User: I have a nanobody designed against a DUF493 domain-containing protein.

Target: MSPKDSNSYESLKERLDAHYTWPNVYLFKFIVPREQSNQVIELLDDTNLKEKYSAKGRFVSFSCEKLVQSSDEVIALYRLMEKIPGIITL

Starting design: QVQLQESGGGLVQAGGSLRLSCAASEHSFNIALVGWFRQAPGKEREFVAAIQRILGIPYYADSVKGRFTISRDNAKRTQYLQMSSLKPEDTAVYYCAARSPYYDDDGPFSFDYWGQGTQVTVSS

In silico complex, binder last:
């Protein structure tokens, strides 16, 4: 199995670099179960973090725009956030 | 306005494979996920799989992990669901769906654009 066939983050870097120019303002958006909301707030640590609860309150979406210098910075945040149980990256 | 059209459904033997396709009428900067739901007779619609539109990050329901693979072809505005090792309990109408990044109703499985559905029947 080659790295290109199985390595989602290397393929992600190529797609980010094809789609964006750097530096750029990147929109990060995640949805998590409500019980994980404090973990997201701590990890993102952003005064402009926007939160919105789902209609039944079981999920919360988080949005923030960050100036990023490279695709590697986007991937680094995604790798950190992927550890949160039930997280969906938008 | 996004319009979604499914194809590729049909009758297949247990253990077999099918590939579903979903074509979108246009791309929108505001589409974050495209995916599949299914509804069996007498049951509620359930999430099957989704793929992040630009970046290709996939998500799967536990019931289909390892058997189904979602993929996309952005040039053709098309996404695919490759279904393998099919079981009779996979029999359902399969719906293509799309979610905008700002659509926050009922959590991550609430999608705001829907196709008409395609029947998949898995015989034992």

How does it sit on the target?

Reply: All structures and binding effects here are computed estimates, with no experiment behind them. Numbering runs sequentially along each chain rather than by an antibody scheme.

In the binder's CDR1 loop, F29 rests on target H19, while A32 and L33 meet target L90. In CDR2, L55 lies against target L12, L16 and Y78, all helical, and I57 and Y59 cover target T89 and I88. In CDR3, R99 touches target L90, P101 and Y102 meet the target strand bearing L27 and K29, D104 forms a salt bridge with that K29, and P108 nestles against target I31, F59 and I88.

User: What does R to L at position 99 do?

Reply: It is disfavored by the calculation. Arginine lies against target L90, and leucine might seem a natural partner there, but the variant has no reliable pose to explain the result. The starting design remains the running best.

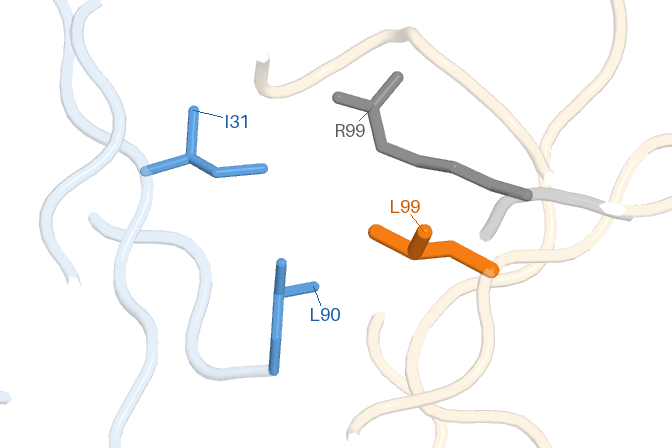
R to L at position 99 near target I31 and L90, with the old side chain gray, the new one orange and target residues blue. Here and below, any dashes link polar atoms that lie close in one sampled model; a bond that most other predictions lack is treated as absent in the text.

User: And P to K at position 108?

Reply: This is predicted to diminish binding. Proline meets a hydrophobic patch, target I31, F59 and I88, which plausibly suits a compact ring better than a flexible, charged chain. The variant cannot be placed with confidence.

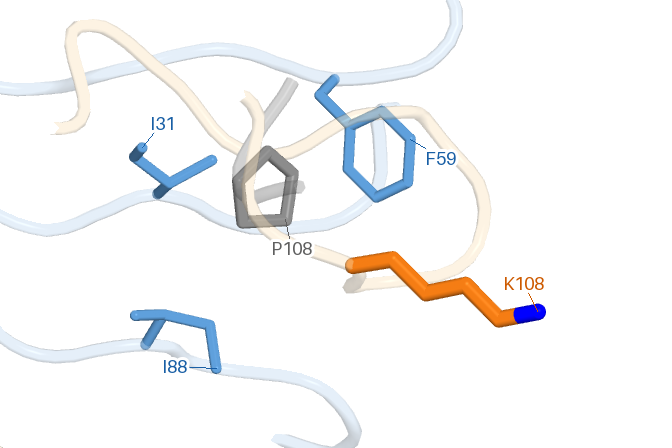
P to K at position 108, overlaid on the earlier pose beside target I31, F59 and I88.

User: What about P to G at position 108?

Reply: That variant is a poorer predicted binder, also without a dependable pose. Glycine removes the ring that touches the patch and loosens the backbone, and either could matter.

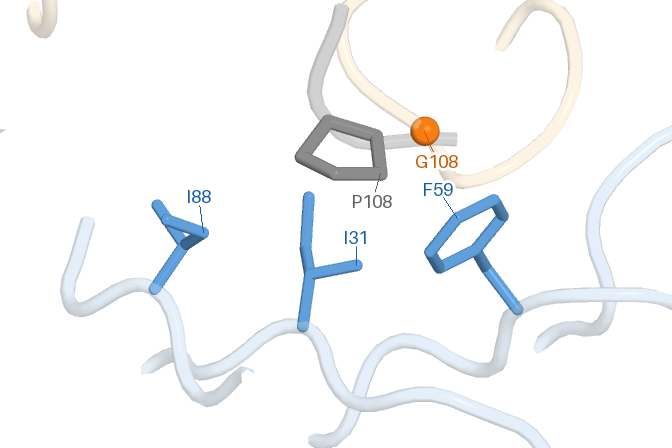
P to G at position 108, overlaid on the earlier pose beside target I31, F59 and I88.

User: How does Q to E at position 52 fare?

Reply: It comes out far ahead in the prediction and becomes the running best. This CDR2 glutamine only grazes target T89 and L90, whereas glutamate settles against T89 and hydrogen-bonds to its backbone. A carboxylate is a strong acceptor for a backbone NH, so it may anchor the binder to this target loop.

The pose also shifts. Binder F29 gains target R15 and L16, and binder I54 takes over target L12 from binder L55. Binder Y59 loses its hydrogen bond to target T89, and binder P108 leaves target I31. The benefit may reflect this whole rearrangement.

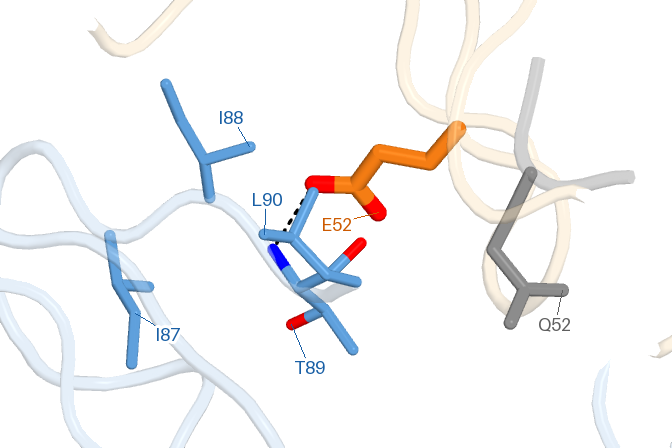
Q to E at position 52, with target I87, I88, T89 and L90.

User: With E52 carried forward, what about F to Y at position 29?

Reply: The replacement is predicted to be deleterious. Phenylalanine in CDR1 now spans target R15, L16, H19 and Y20, but tyrosine keeps only H19, and binder I57 loses target P3. The added hydroxyl may keep the ring from lying as snugly along the helix.

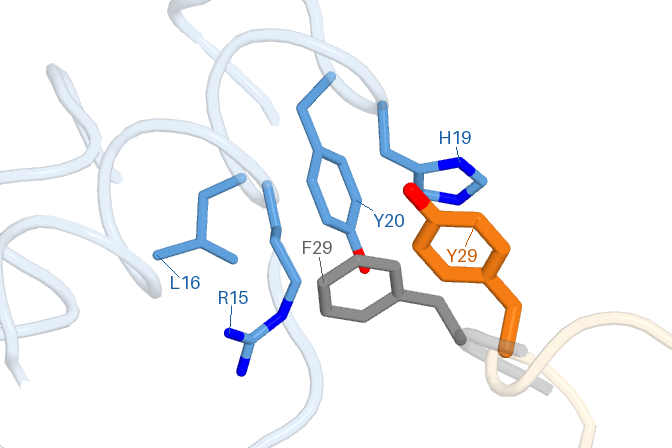
F to Y at position 29, with target R15, L16, H19 and Y20.

User: What happens with I to E at position 54?

Reply: The calculation strongly disfavors it. This CDR2 isoleucine touches target L12, Y78 and T89, and its backbone hydrogen-bonds to target R15. No trustworthy pose emerges for glutamate, but burying a charge against that largely nonpolar surface would probably be costly.

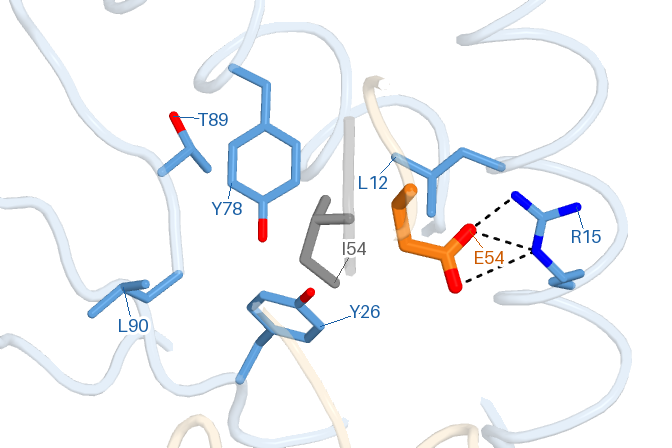
I to E at position 54, with target L12, R15, Y78 and T89.

User: And F to D at position 29?

Reply: It comes out behind in the prediction. Of the ring's partners, aspartate only brushes target H19. Binder I54, I57 and N74 lose target T89, P3 and R15 respectively, though binder P108 regains target I31. Together with tyrosine, this suggests that the site prefers a broad, wholly nonpolar side chain.

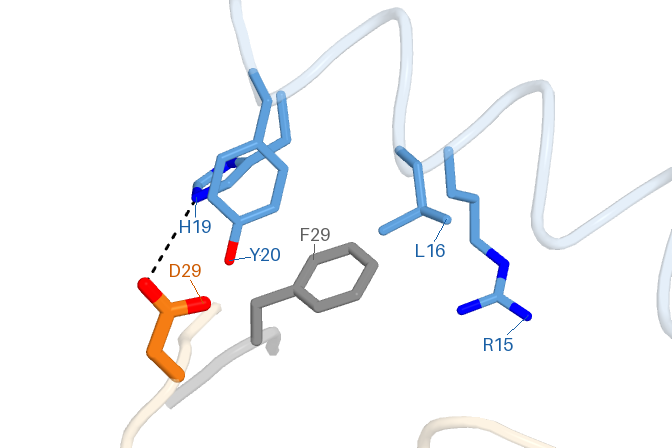
F to D at position 29, with target R15, L16, H19 and Y20.

User: Suppose a round combines P to R at position 101 with D to A at position 106?

Reply: The pair is predicted to boost binding, and both join E52 in the running best. Proline scarcely reaches target L27 and K29. Arginine hydrogen-bonds to the backbones of target L27 and L90, while its own backbone bonds to target K29.

Further along CDR3, alanine keeps aspartate's contacts with target K52 and S54 and adds target Y53 and S61, perhaps because a small, neutral residue can sit closer. Binder R99 also no longer lies near the like charge of target K29. Since the replacements arrive together, neither can take the credit alone.

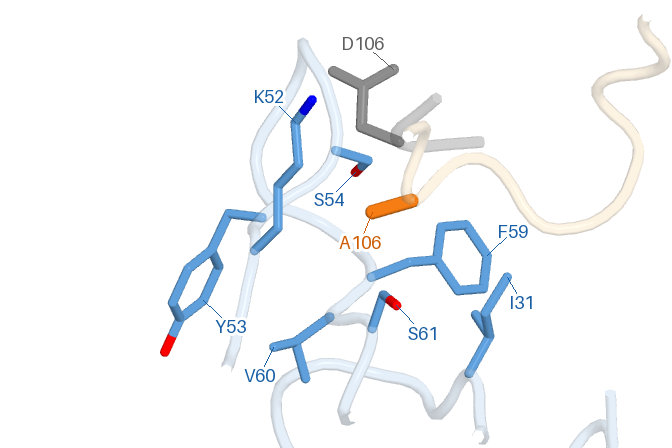
D to A at position 106, with target K52, Y53, S54 and S61.

User: On this new background, what does R to L at position 99 do?

Reply: It gives a poorer predicted binder. Leucine retains target L90, and binder P108 gains target I31, Y53 and S54. However, binder L55, D104 and A106 lose their packing against target Y78, K52 and Y53 respectively. Preserving a local contact need not preserve the wider fit.

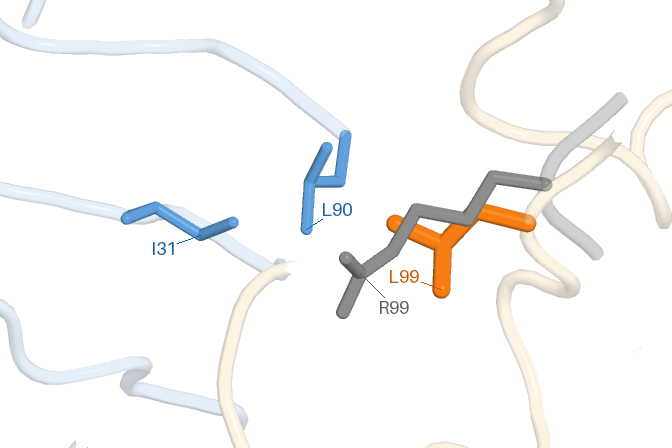
R to L at position 99, with target I31 and L90.

User: How about R to I at position 99?

Reply: This is predicted to diminish binding sharply. Isoleucine has no stable contact with target L90 or any other target residue, and the pose moves. Binder E52 loses its hold on target T89, and binder L55 leaves target Y78. New contacts, including a hydrogen bond from binder R53 to target Y26, apparently cannot compensate.

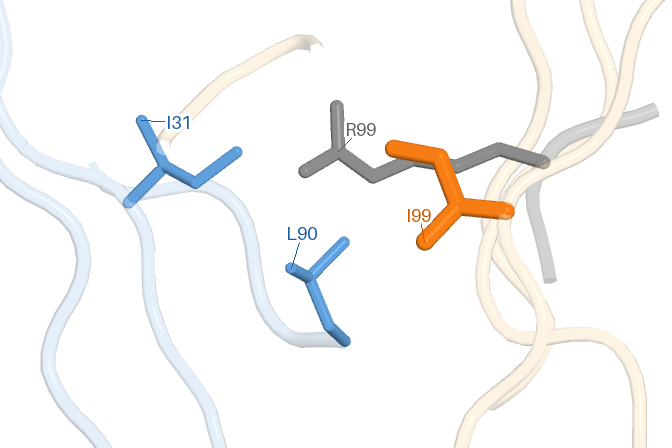
R to I at position 99, with target I31 and L90.

User: What of V to S at position 34 together with R to L at position 99?

Reply: The combination is disfavored by the calculation. Neither valine nor serine at this CDR1 position steadily touches the target, and leucine keeps target L90. The binder shifts, gaining target S8 through its L55 but breaking the bond between its E52 and target T89. Serine does not rescue the leucine variant.

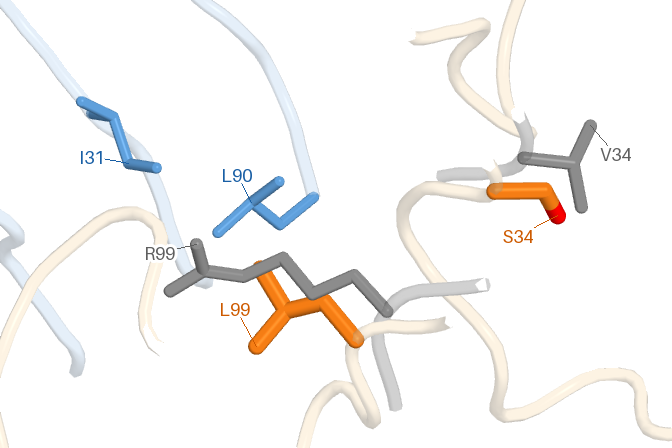
V to S at position 34 and R to L at position 99, with target I31 and L90.

User: And P to G at position 108 in the current running best?

Reply: It falls far behind in the prediction, with no credible pose. Proline's packing here is limited to target F59, so the size of the loss hints that its rigidity also helps shape CDR3.

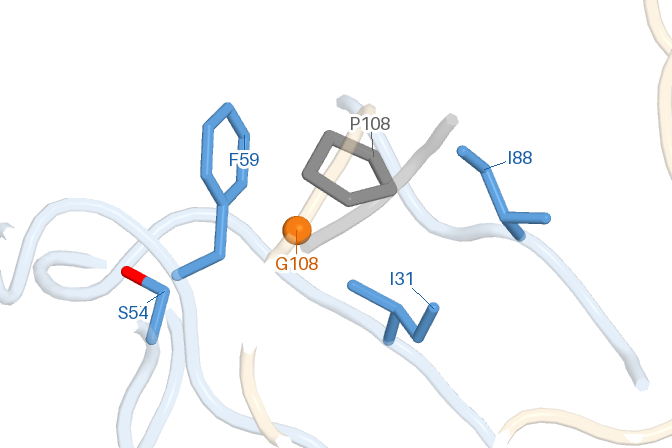
P to G at position 108, with target I31, S54, F59 and I88.

User: What if R to L at position 99 comes with F to W at position 109?

Reply: That is a much poorer predicted binder. Leucine only skims target L90, while tryptophan touches target I88 as phenylalanine does. Binder P108 gains target I31, and binder A106 loses target S61. The drop exceeds that of leucine alone, so the larger ring may fit badly in this combination.

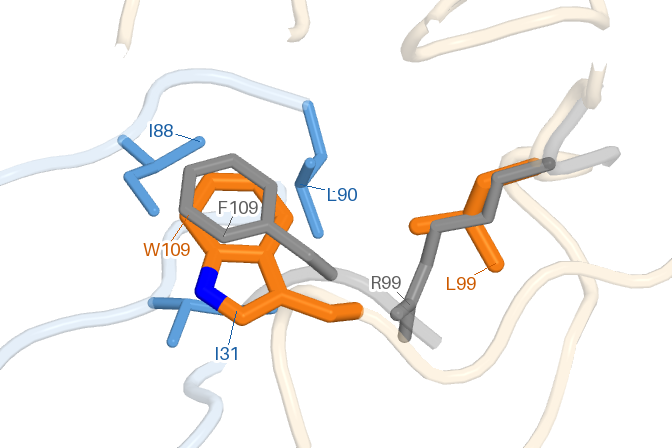
R to L at position 99 and F to W at position 109, with target I31, I88 and L90.

User: And R to L at position 99 with G to D at position 107?

Reply: These are predicted to be deleterious together. Leucine hardly reaches target L90, and aspartate, like glycine, merely grazes target S54. Binder A106 and P108 pick up contacts, but binder D104 loses its salt bridge with target K52, and binder F109 leaves target I88. Leucine is already disfavored alone, so aspartate's part is unclear.

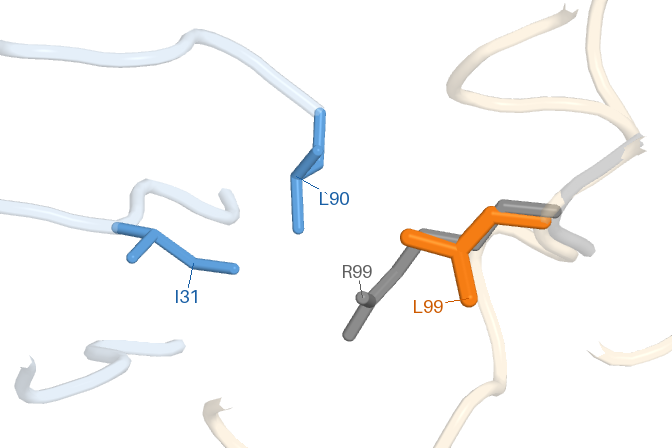
R to L at position 99, with target I31 and L90.

User: What does R to W at position 99 give?

Reply: It is heavily disfavored by the calculation. Tryptophan keeps target L90 and adds target I31, yet binder L33 loses that L90 and binder E52 loses target T89. The bulky ring seems to gain contact at its neighbors' expense.

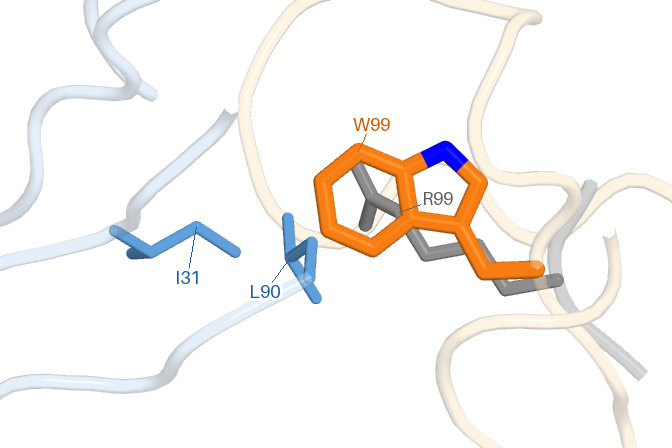
R to W at position 99, with target I31 and L90.

User: And R to F at position 99?

Reply: The prediction puts it far behind. Phenylalanine still meets target L90, binder Y102 gains a hydrogen bond to target Y20, and binder D104 gains a salt bridge to target K29. But the bond from binder E52 to target T89 disappears, as does the contact of binder L55 with target Y78. Arginine's flexible stem and charged tip may support the overall fit in a way these hydrophobic residues cannot, though its direct contact does not show how.

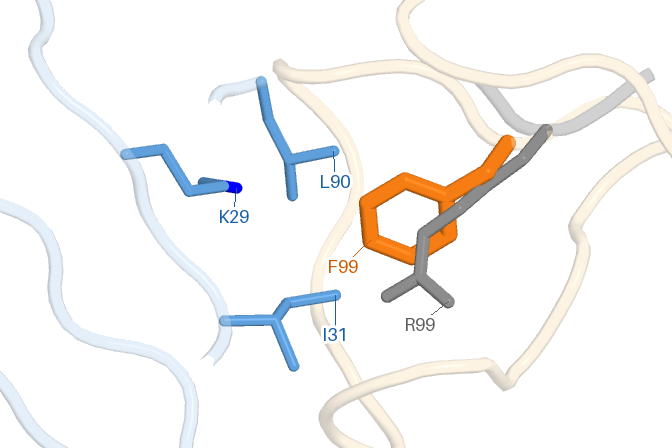
R to F at position 99, with target K29, I31 and L90.

User: How does R to Q at position 101 compare?

Reply: It is predicted to be neutral, so arginine stays. Glutamine gives up the hydrogen bonds to the backbones of target L27 and L90, but rests against L27 and keeps its own backbone bond to target K29. Arginine's extra bonds therefore appear dispensable.

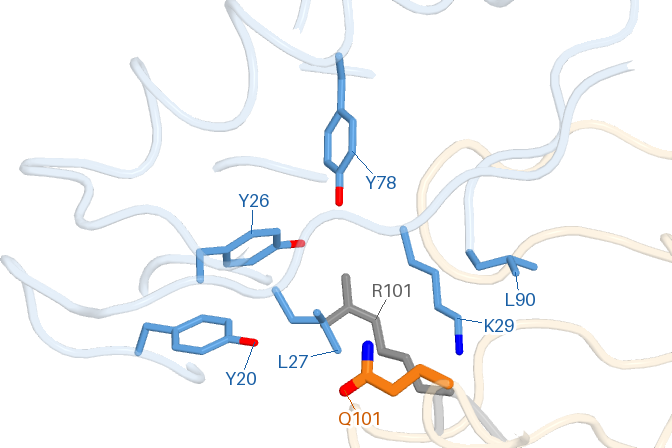
R to Q at position 101, with target L27, K29 and L90.

User: What about V to S at position 34 plus G to E at position 56?

Reply: Predicted binding is essentially unchanged, and neither is kept. Position 34 still has no lasting target contact. In CDR2, glycine has none either, and glutamate only brushes target R15, probably too loosely for the opposite charges to help.

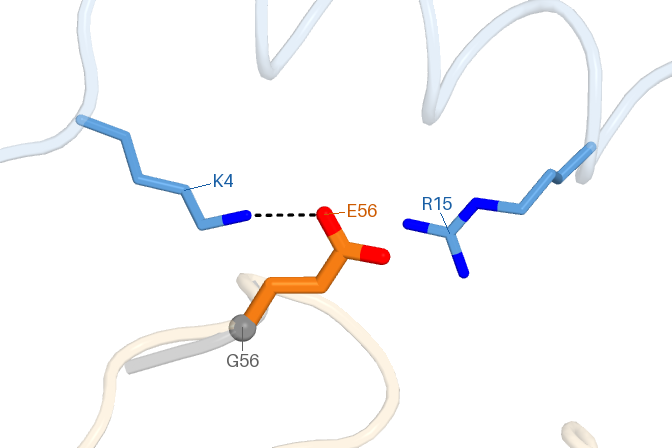
G to E at position 56, with target K4 and R15.

User: And Y to F at position 102?

Reply: It comes out about level in the prediction, leaving the running best as it is. Both rings lie against target L27, suggesting that the hydroxyl contributes little.

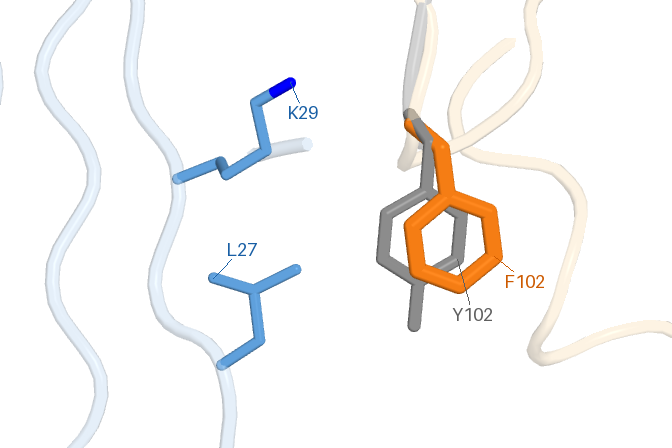
Y to F at position 102, with target L27 and K29.

User: Which design is best overall?

Reply: It carries Q to E at position 52, P to R at position 101 and D to A at position 106. It is a far better predicted binder than the start, with moderate confidence in the modeled interface.

Final design: QVQLQESGGGLVQAGGSLRLSCAASEHSFNIALVGWFRQAPGKEREFVAAIERILGIPYYADSVKGRFTISRDNAKRTQYLQMSSLKPEDTAVYYCAARSRYYDDAGPFSFDYWGQGTQVTVSS

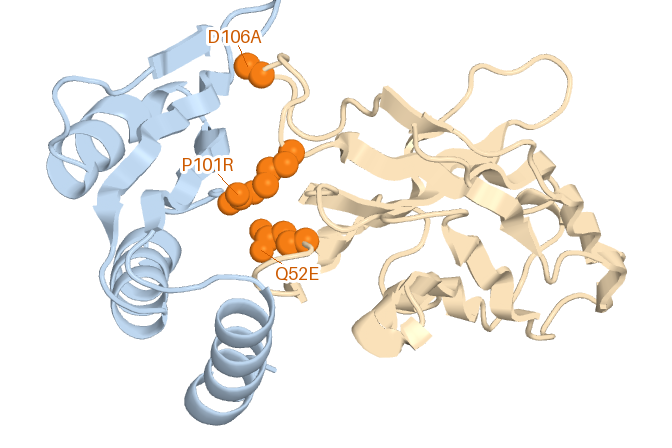
The whole final complex, with the target pale blue, the binder pale orange and side chains that differ from the start as orange spheres.

User: So what does this target want from a binder?

Reply: The predictions favor a hold on the target loop from I87 to L90, with binder E52 and Y59 hydrogen-bonding to its backbone and binder A32, L33, R99 and F109 packed around it. Against the target's helices, they favor nonpolar side chains at binder F29, I54 and L55.

In CDR3, they favor arginine at 99, a rigid proline at 108, and a small alanine at 106 paired with arginine or glutamine at 101, whose backbone bonds to target K29. Either tyrosine or phenylalanine serves at 102, and D104 supplies a negative charge for target K52.

They argue against tyrosine or aspartate at 29, glutamate at 54, lysine or glycine at 108, and hydrophobic replacements at 99, even those that keep the local contact.